An antibody Fv against an XRE family transcriptional regulator

A tryptophan is the only aromatic residue in the site we are looking at. It sits in a loop, with helices rich in lysine and glutamate close by, on an XRE family transcriptional regulator from Bacillales. Every structure and outcome you will see comes from computation, and none from an experiment.

Here is the target: MRKIRNNLKSLLESKGWEQKKLSEVTGIREATISDMCRNINKMYSRQVLEKIADALEIDDINKIIEIENG

And here is the starting antibody Fv: VH: EVQLVESGGGLVQPGGSLRLSCAASGFTFGSAIMHWVRQAPGKGLEWVASIWTQGGSTSYADSVKGRFTISADTSKNTAYLQMNSLRAEDTAVYYCARIDGDGSLLYGYPYAFDYWGQGTLVTVSS VL: DIQMTQSPSSLSASVGDRVTITCRASQSVLKFLAWYQQKPGKAPKLLIYSATRLQSGVPSRFSGSRSGTDFTLTISSLQPEDFATYYCQQLYSYPYTFGQGTKVEIK

Predicted structure:
């Protein structure tokens, strides 16, 4: 069964950023960022994804969220 | 109108202590990131310390770690820099500055020091 | 620590000249780069944030550009009030380091 997961934890690690830094830059609550890094969200806000993409300079949504074959 | 007003500068002997204050108005202090930047006479700008007022997270330049402590009192809209074990090389004008963290500015917001105080002079001399 | 190298250290120019100041980061800082103007005895003033975004109230003759880790501040037609010292700053990671500054003087 295909699943959706996000890559936020690995993206932050590759930038050398703590979750707090992303929160400072984007205004997204730290709790939301933490939940994303743990891949426990059932929904992703369009606004949250747009803020992350802008802050990390990502033009390909598949770098943030992707379909994973189970 | 955003205002930042530093105070507490003065003449102090090496090894002494001084506390700087940065009184803020005209914005939501409790969501801001407050910064201290110093400039030695005739020299460039040097970032010193930052505090995220919402969570209390702090960062320091290596040159001041263990000697300086940044803090904030959201009930007074004031950031502080406690400077201990002062050295001659700490002589500078000390500016406070902010990054606006107001949630109403989430898109296109300046992540930069958009407002600065006018500075307070600290002189460390024998 | 990310080093920010500005060039030139100083320049002389006439009113009306196009002025270009460069800043190189020692590693990627993405768009987290600001430019400031400082006049003697005054606090710095933000000109450009996010490498290319003009701060509110700053004249449109100021612009910023980015190519990789190289950043440029351009003044398209220098005015008498533009004689000052200019600093870049990276805001990608602590410590939030500044360039050494560029003094723009009247010729």
């Amino acid at each position: 069964m295909r699943k959706i997961r996000n890559n936020l934890k690995s993206l932050l690690e590759s930038k050398g950023w703590e979750q707090k830094k992303l929160s400072e830059v984007t205004g997204i609550r730290e709790a939301t960022i933490s939940d994303m890094c743990r891949n426990i969200n059932k929904m992703y806000s369009r606004q949250v994804l747009e803020k992350i993409a802008d802050a990390l300079e990502i033009d390909d949504i598949n770098k943030i969220i992707e379909i994973e074959n189970g | 109108e955003v205002q930042l007003v530093e105070s507490g500068g003065g003449l102090v002997q090496p090894g002494g202590s001084l506390r700087l204050s940065c009184a803020a108005s005209g914005f939501t202090f409790g969501s801001a990131i407050m910064h201290w930047v110093r400039q030695a006479p005739g020299k460039g700008l040097e970032w010193v310390a930052s505090i995220w007022t919402q969570g209390g997270s702090t960062s320091y330049a290596d040159s001041v770690k263990g000697r300086f402590t940044i803090s904030a009192d959201t009930s007074k809209n004031t950031a502080y820099l406690q400077m201990n074990s002062l050295r001659a090389e700490d002589t500078a004008v000390y500016y406070c500055a902010r990054i606006d963290g107001d949630g109403s500015l989430l898109y296109g917001y300046p992540y930069a020091f958009d407002y600065w105080g006018q500075g307070t002079l600290v002189t460390v001399s024998s | 620590d990310i080093q920010m190298t500005q060039s030139p250290s100083s320049l002389s120019a006439s009113v009306g000249d196009r002025v270009t100041i460069t800043c190189r980061a020692s590693q990627s800082v993405l768009k987290f780069l600001a430019w400031y103007q400082q006049k003697p005895g005054k606090a710095p003033k933000l000109l450009i944030y996010s490498a290319t975004r003009l701060q509110s109230g700053v004249p449109s003759r100021f612009s910023g550009s980015r190519s990789g880790t190289d950043f440029t501040l351009t003044i398209s037609s220098l005015q008498p009030e533009d004689f000052a010292t200019y600093y870049c700053q990276q805001l990608y990671s602590y410590p939030y380091t500044f360039g050494q500054g560029t003094k723009v003087e009247i010729k």

Binder residues carry the prefix H: or L: for the heavy or light chain, and target residues carry none. Numbering runs sequentially along each chain, without an antibody scheme. At the outset, the light chain lies across that tryptophan, Trp17, and reaches the stretch from Asp54 to Glu57. The heavy chain covers Lys20 and Glu24, and the chains meet at Lys21. Each variant is built on the best design so far, which we call the template, and is compared with it.

1. Computationally, the variant carrying L:Y94L binds far less well than the template. L:Tyr94, in CDR-L3, only grazes Glu24, yet with leucine there the antibody has no reliable placement on the target. So light a contact hardly explains the loss. The ring may help to shape the binding surface, but that is a guess.

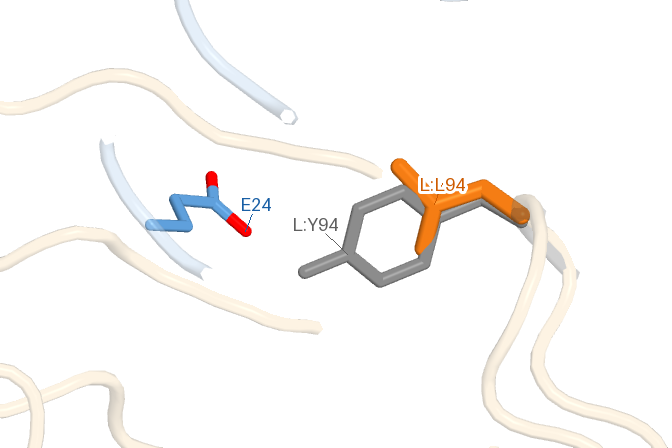
L:Y94L near Glu24, laid onto the template's pose, with the old side chain in gray, the new one in orange and target residues in blue. In every panel, a dashed line is a polar contact in that particular model; the description keeps to bonds found in a majority of the models.

2. The predicted effect of H:Y111H together with L:Y92F is strongly unfavorable. H:Tyr111, in CDR-H3, hydrogen-bonds to Lys21 and Glu24 and rests against Glu24 and Val25. L:Tyr92, in CDR-L3, lies on Trp17, hydrogen-bonds to the backbone of Lys15, and uses its own backbone to bond to Trp17 and Lys21. Histidine has a shorter reach than tyrosine, and phenylalanine lacks the hydroxyl. No trustworthy pose emerges, and either mutation could be responsible.

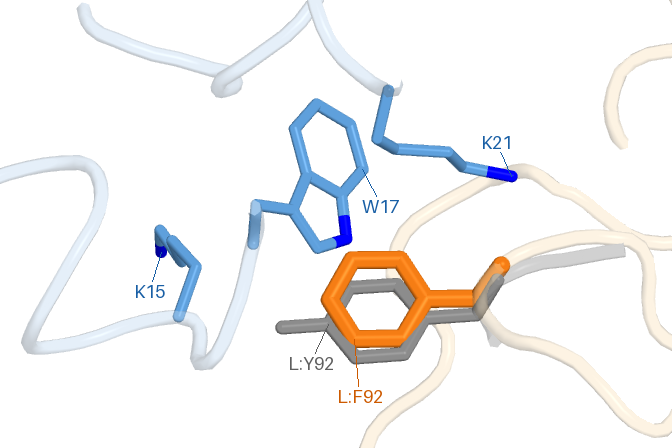
L:Y92F with Lys15, Trp17 and Lys21, laid onto the template's pose.

3. With L:L30P, predicted affinity falls sharply. L:Leu30, in CDR-L1, nestles against Leu56 and Glu57, whereas the proline variant cannot be positioned with confidence. Proline offers less nonpolar reach and constrains the backbone, so it may both give up that packing and disturb the loop.

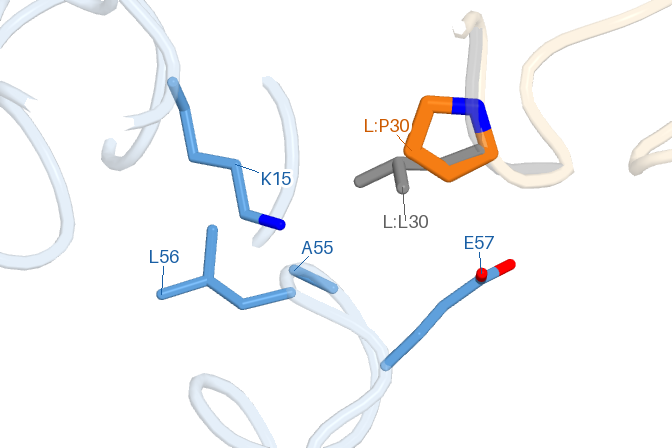
L:L30P overlaid on the template's pose, beside Lys15, Ala55, Leu56 and Glu57.

4. The variant with H:Y111F is computed to bind much more weakly than the template, and its pose is uncertain. This mutation keeps the ring that covers Glu24 and Val25 and removes only the hydroxyl. A tyrosine hydroxyl can accept a hydrogen bond from lysine while donating one to glutamate, so the likely cost is the link to Lys21 and Glu24.

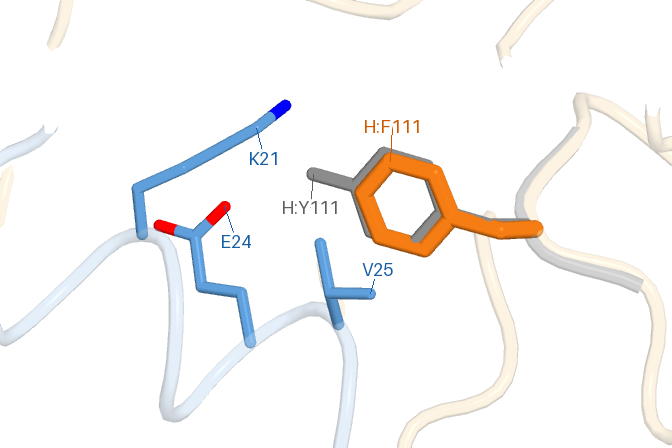
H:Y111F with Lys21, Glu24 and Val25, shown on the template's pose.

5. For L:L30R combined with L:L91T, the predicted effect is again strongly unfavorable, with no settled binding mode. Arginine puts a charge where leucine touches Leu56 and Glu57. In CDR-L3, L:Leu91 bonds to Lys21 through its backbone, which threonine could also do, although its branched side chain might shift the loop. We cannot divide the loss between them.

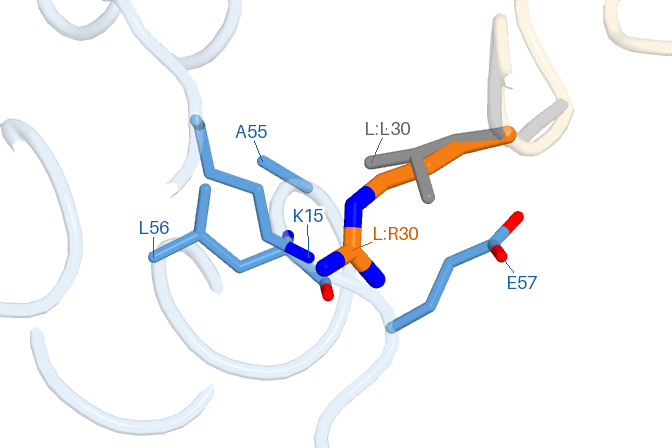
L:L30R placed on the template's pose, with Lys15, Ala55, Leu56 and Glu57.

6. With H:L105S and L:F32Y, predicted affinity rises. In CDR-L1, L:Phe32 lies against Trp17, Val25 and Ala55. Tyrosine stays on this nonpolar patch and adds a hydrogen bond to the backbone of Ala55. In CDR-H3, H:Leu105 has no lasting contact, and serine just brushes Lys51. The new bond is a tempting explanation, but this comparison tests only the pair. Both mutations go into the template.

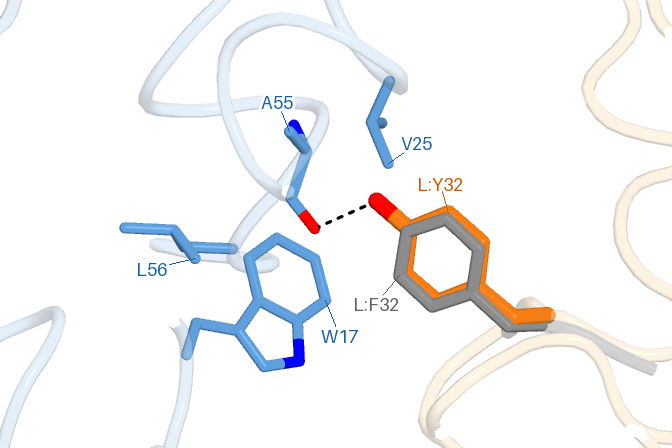
L:F32Y among Trp17, Val25, Ala55 and Leu56.

7. In the model, the variant carrying H:L106P and L:Y32S binds far worse than the template, and no dependable pose is found. H:Leu106 makes only glancing contact with Gln47 and Lys51, but proline could reshape CDR-H3. Serine is too short to replace the ring of L:Tyr32 on Trp17 and Val25, and its hydroxyl probably falls short of Ala55. Either change could do the damage.

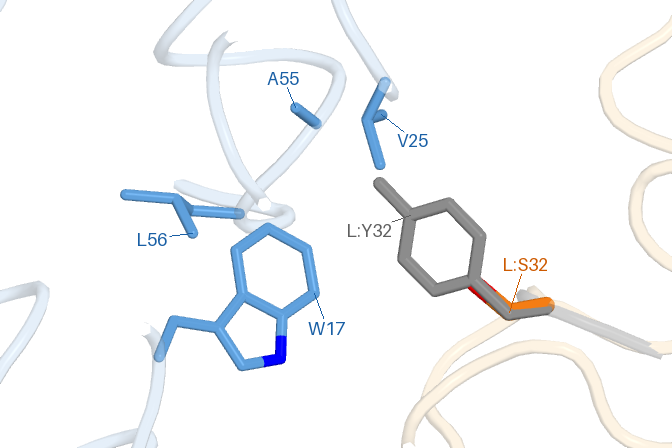
L:Y32S laid onto the template's pose, with Trp17, Val25, Ala55 and Leu56.

8. The computed effect of H:S104R on binding is favorable. H:Ser104, in CDR-H3, has no steady partner on the target. Arginine reaches across to hydrogen-bond with the backbone of Glu24 and lie against Gly27. Here a helix ends, and helix ends often expose carbonyl oxygens that suit a long, positively charged donor. That probably explains the gain, and we keep the arginine.

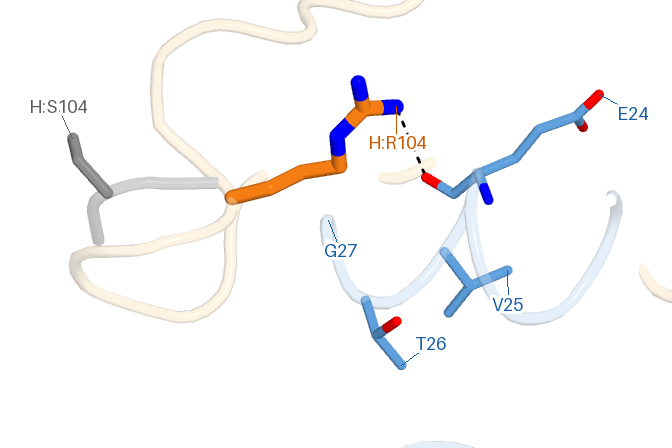
H:S104R with Glu24, Val25, Thr26 and Gly27, the old binder laid onto the new pose.

9. With H:S105W and L:Y92W, modelled affinity drops steeply, and the antibody's position becomes unclear. H:Ser105 skims Gln47 and Lys51, polar neighbors that may not accommodate a bulky ring. Replacing L:Tyr92 removes the hydroxyl that bonds to the Lys15 backbone and may crowd Trp17. The separate costs are unknown.

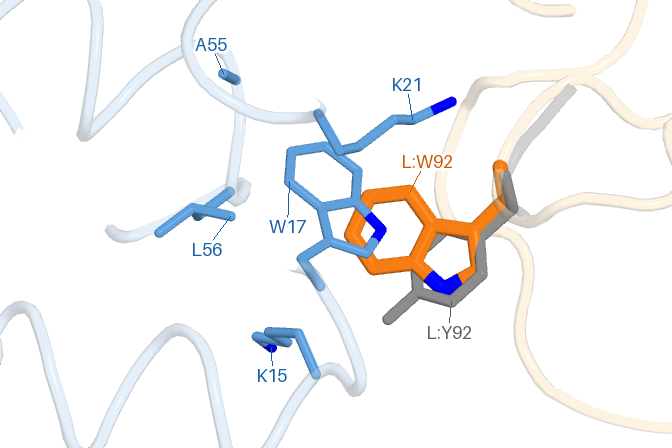
L:Y92W on the template's pose, with Lys15, Trp17, Lys21, Ala55 and Leu56.

10. The variant with H:Y109T and L:Y92F is predicted to bind much less well than the template. H:Tyr109, in CDR-H3, hydrogen-bonds to the backbone of Glu24, probably beyond threonine's reach, and phenylalanine cannot keep the side-chain bond from L:Tyr92 to Lys15. We get no credible pose. Notice that each change to L:Tyr92 has come with another mutation, so its own importance remains an inference.

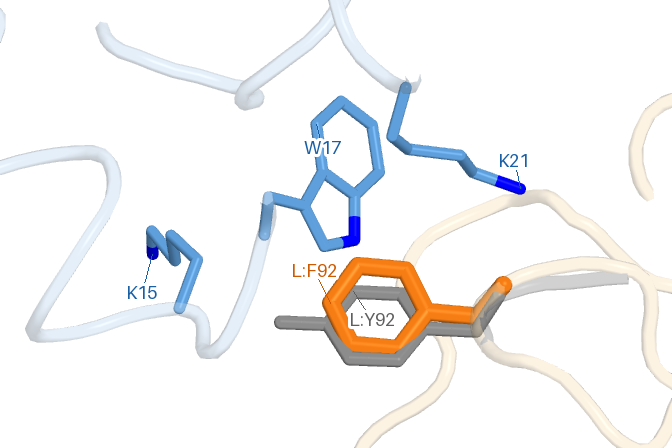
L:Y92F overlaid on the template's pose, next to Lys15, Trp17 and Lys21.

11. The predicted effect of L:Y32I is strongly unfavorable, and the complex cannot be modelled with confidence. L:Tyr32 covers Trp17, Val25 and Ala55 and bonds to the Ala55 backbone. Isoleucine is hydrophobic, but has neither the flat ring nor the hydroxyl. Hydrophobicity alone is apparently not enough here.

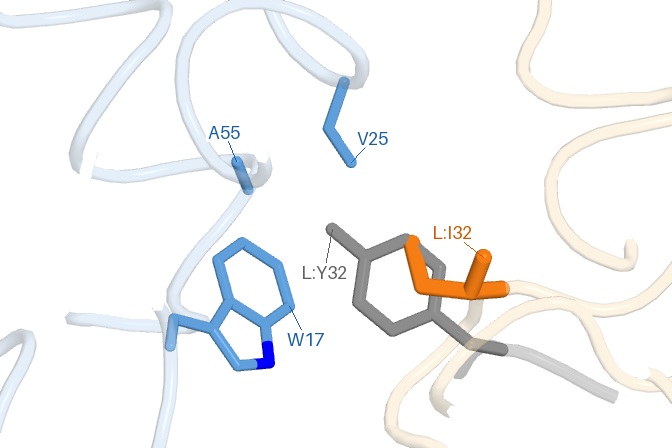
L:Y32I with Trp17, Val25 and Ala55.

12. With L:L30R on its own, predicted affinity falls a long way. Leucine's packing against Leu56 is lost. Arginine still touches Glu57, forms a salt bridge with it, and hydrogen-bonds to the backbones of Leu56 and Glu57. But it also brings its positive charge close to Lys15. That repulsion and the lost packing plausibly outweigh the new bonds, so look at all the neighbors before adding a charge.

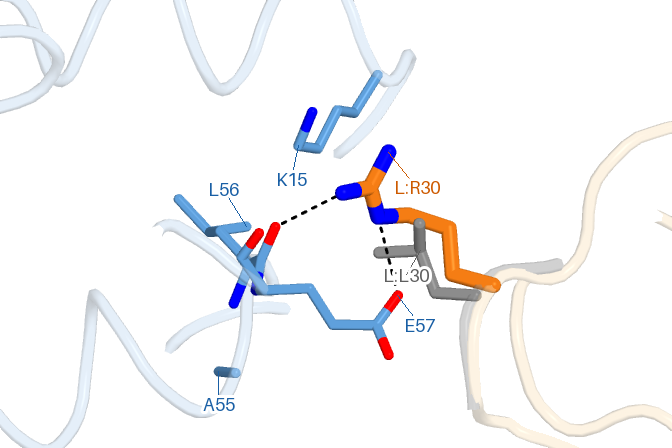
L:L30R among Lys15, Ala55, Leu56 and Glu57.

13. Computationally, the variant carrying L:Y32F binds far more weakly than the template. The ring still lies on Trp17, Val25 and Ala55, but the hydrogen bond to the Ala55 backbone is gone, and neighboring L:Lys31 no longer rests against Glu57. This reversal isolates the hydroxyl and supports the idea that it contributes to the gain in variant 6.

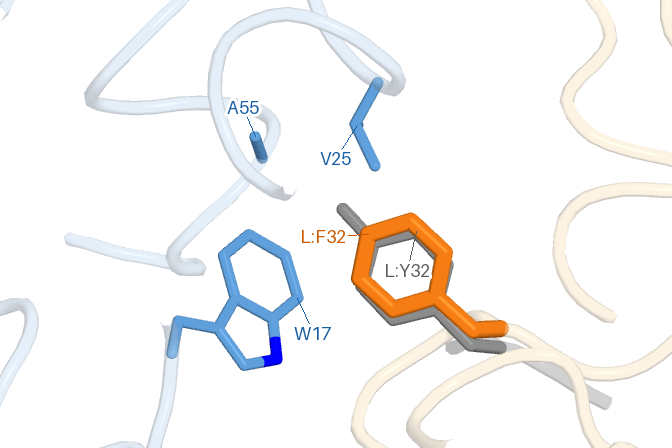
L:Y32F beside Trp17, Val25 and Ala55.

14. Together, H:R104H and L:K31L have a strongly unfavorable predicted effect, leaving no convincing pose. Histidine probably cannot match the reach of H:Arg104 to the Glu24 backbone and Gly27. L:Lys31, in CDR-L1, forms a salt bridge with Asp54, bonds to its backbone and also contacts Glu57. Leucine offers this acidic stretch neither a charge nor a side-chain donor. Both losses are plausible, and we cannot separate them.

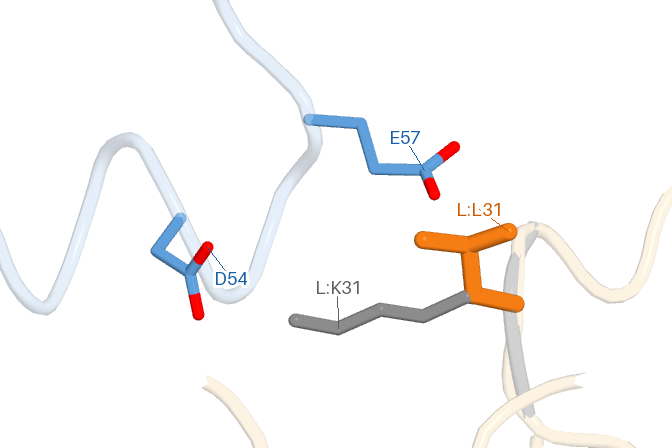
L:K31L laid onto the template's pose, with Asp54 and Glu57.

15. With H:Y111S, predicted affinity falls. Serine only just touches Val25, losing the tyrosine's bonds to Lys21 and Glu24 and its packing. Elsewhere, H:Trp52 loses contact with Ser23 and Glu30, and the backbone of L:Tyr92 lets go of Lys21. A hydroxyl seems useful here only if it can reach its partners. The contacts do not explain why this drop is milder than with phenylalanine, although the templates differ.

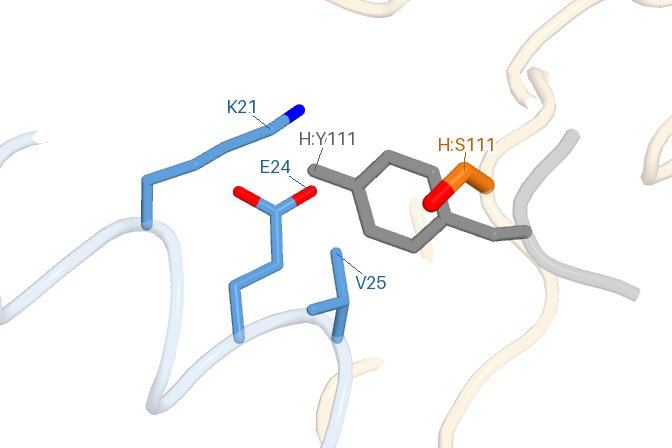
H:Y111S with Lys21, Glu24 and Val25.

16. The variant carrying H:T53P is computed to bind better than the template. Neither threonine nor proline makes steady target contact from this CDR-H2 position. Around it, Lys20 trades its hydrogen bond with H:Ser57 for one with the backbone of H:Gly55, H:Trp52 leaves Glu30, and L:Tyr94 gains a hydrogen bond to Glu24. Proline may act indirectly, holding the loop in a suitable shape. It joins the template.

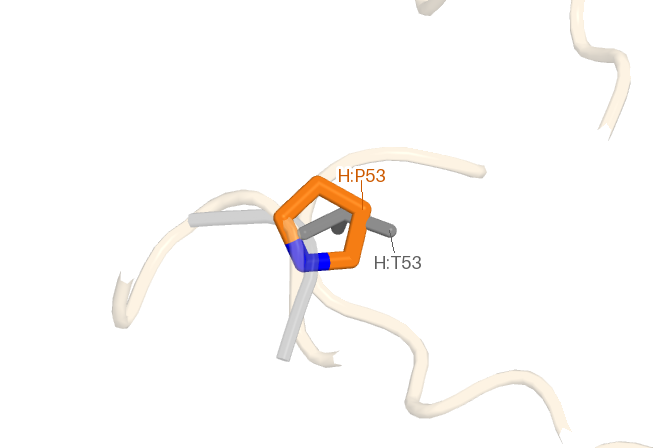
H:T53P, with no target residue close enough to be drawn.

That gives us the best design overall, carrying H:T53P, H:S104R, H:L105S and L:F32Y. It is predicted to bind far better than the starting antibody, though its modelled interface is only moderately certain.

Its sequence is: VH: EVQLVESGGGLVQPGGSLRLSCAASGFTFGSAIMHWVRQAPGKGLEWVASIWPQGGSTSYADSVKGRFTISADTSKNTAYLQMNSLRAEDTAVYYCARIDGDGRSLYGYPYAFDYWGQGTLVTVSS VL: DIQMTQSPSSLSASVGDRVTITCRASQSVLKYLAWYQQKPGKAPKLLIYSATRLQSGVPSRFSGSRSGTDFTLTISSLQPEDFATYYCQQLYSYPYTFGQGTKVEIK

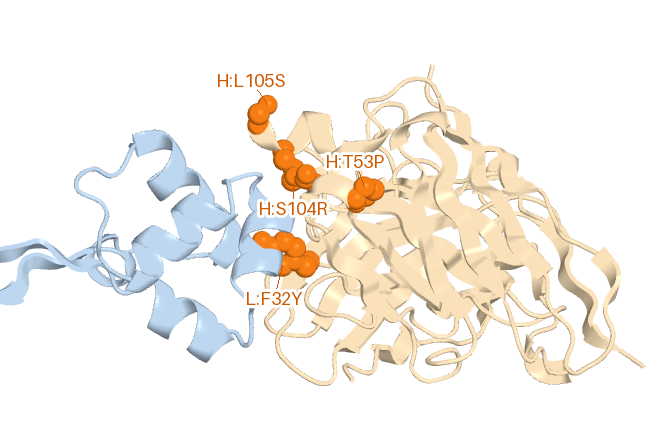
The whole final complex, with the target in pale blue, the binder in pale orange and the side chains that differ from the start as orange spheres.

So what does this target want from a binder? Above all, the predictions favor tyrosines whose rings pack while their hydroxyls reach a partner: L:Tyr32 on the Trp17 patch, bonding to the Ala55 backbone, and H:Tyr111 between Lys21 and Glu24. They also favor keeping L:Tyr94 near Glu24, leucine at L:30 against Leu56, a long donor such as H:Arg104 at the helix end, and proline at H:53 just outside the interface.

The case for L:Tyr92, H:Tyr109 and the positive charge of L:Lys31 facing Asp54 rests on contacts and paired mutations, so it is less firm, and serine at H:105 is never tested alone. H:Trp52, L:Tyr96 and the framework salt bridge from L:Arg66 to Glu57 persist in the model but are untested.

The predictions disfavor removing or shortening the key tyrosine side chains' polar tips, putting proline at L:30, and placing a positive charge there beside Lys15, even when it earns a salt bridge.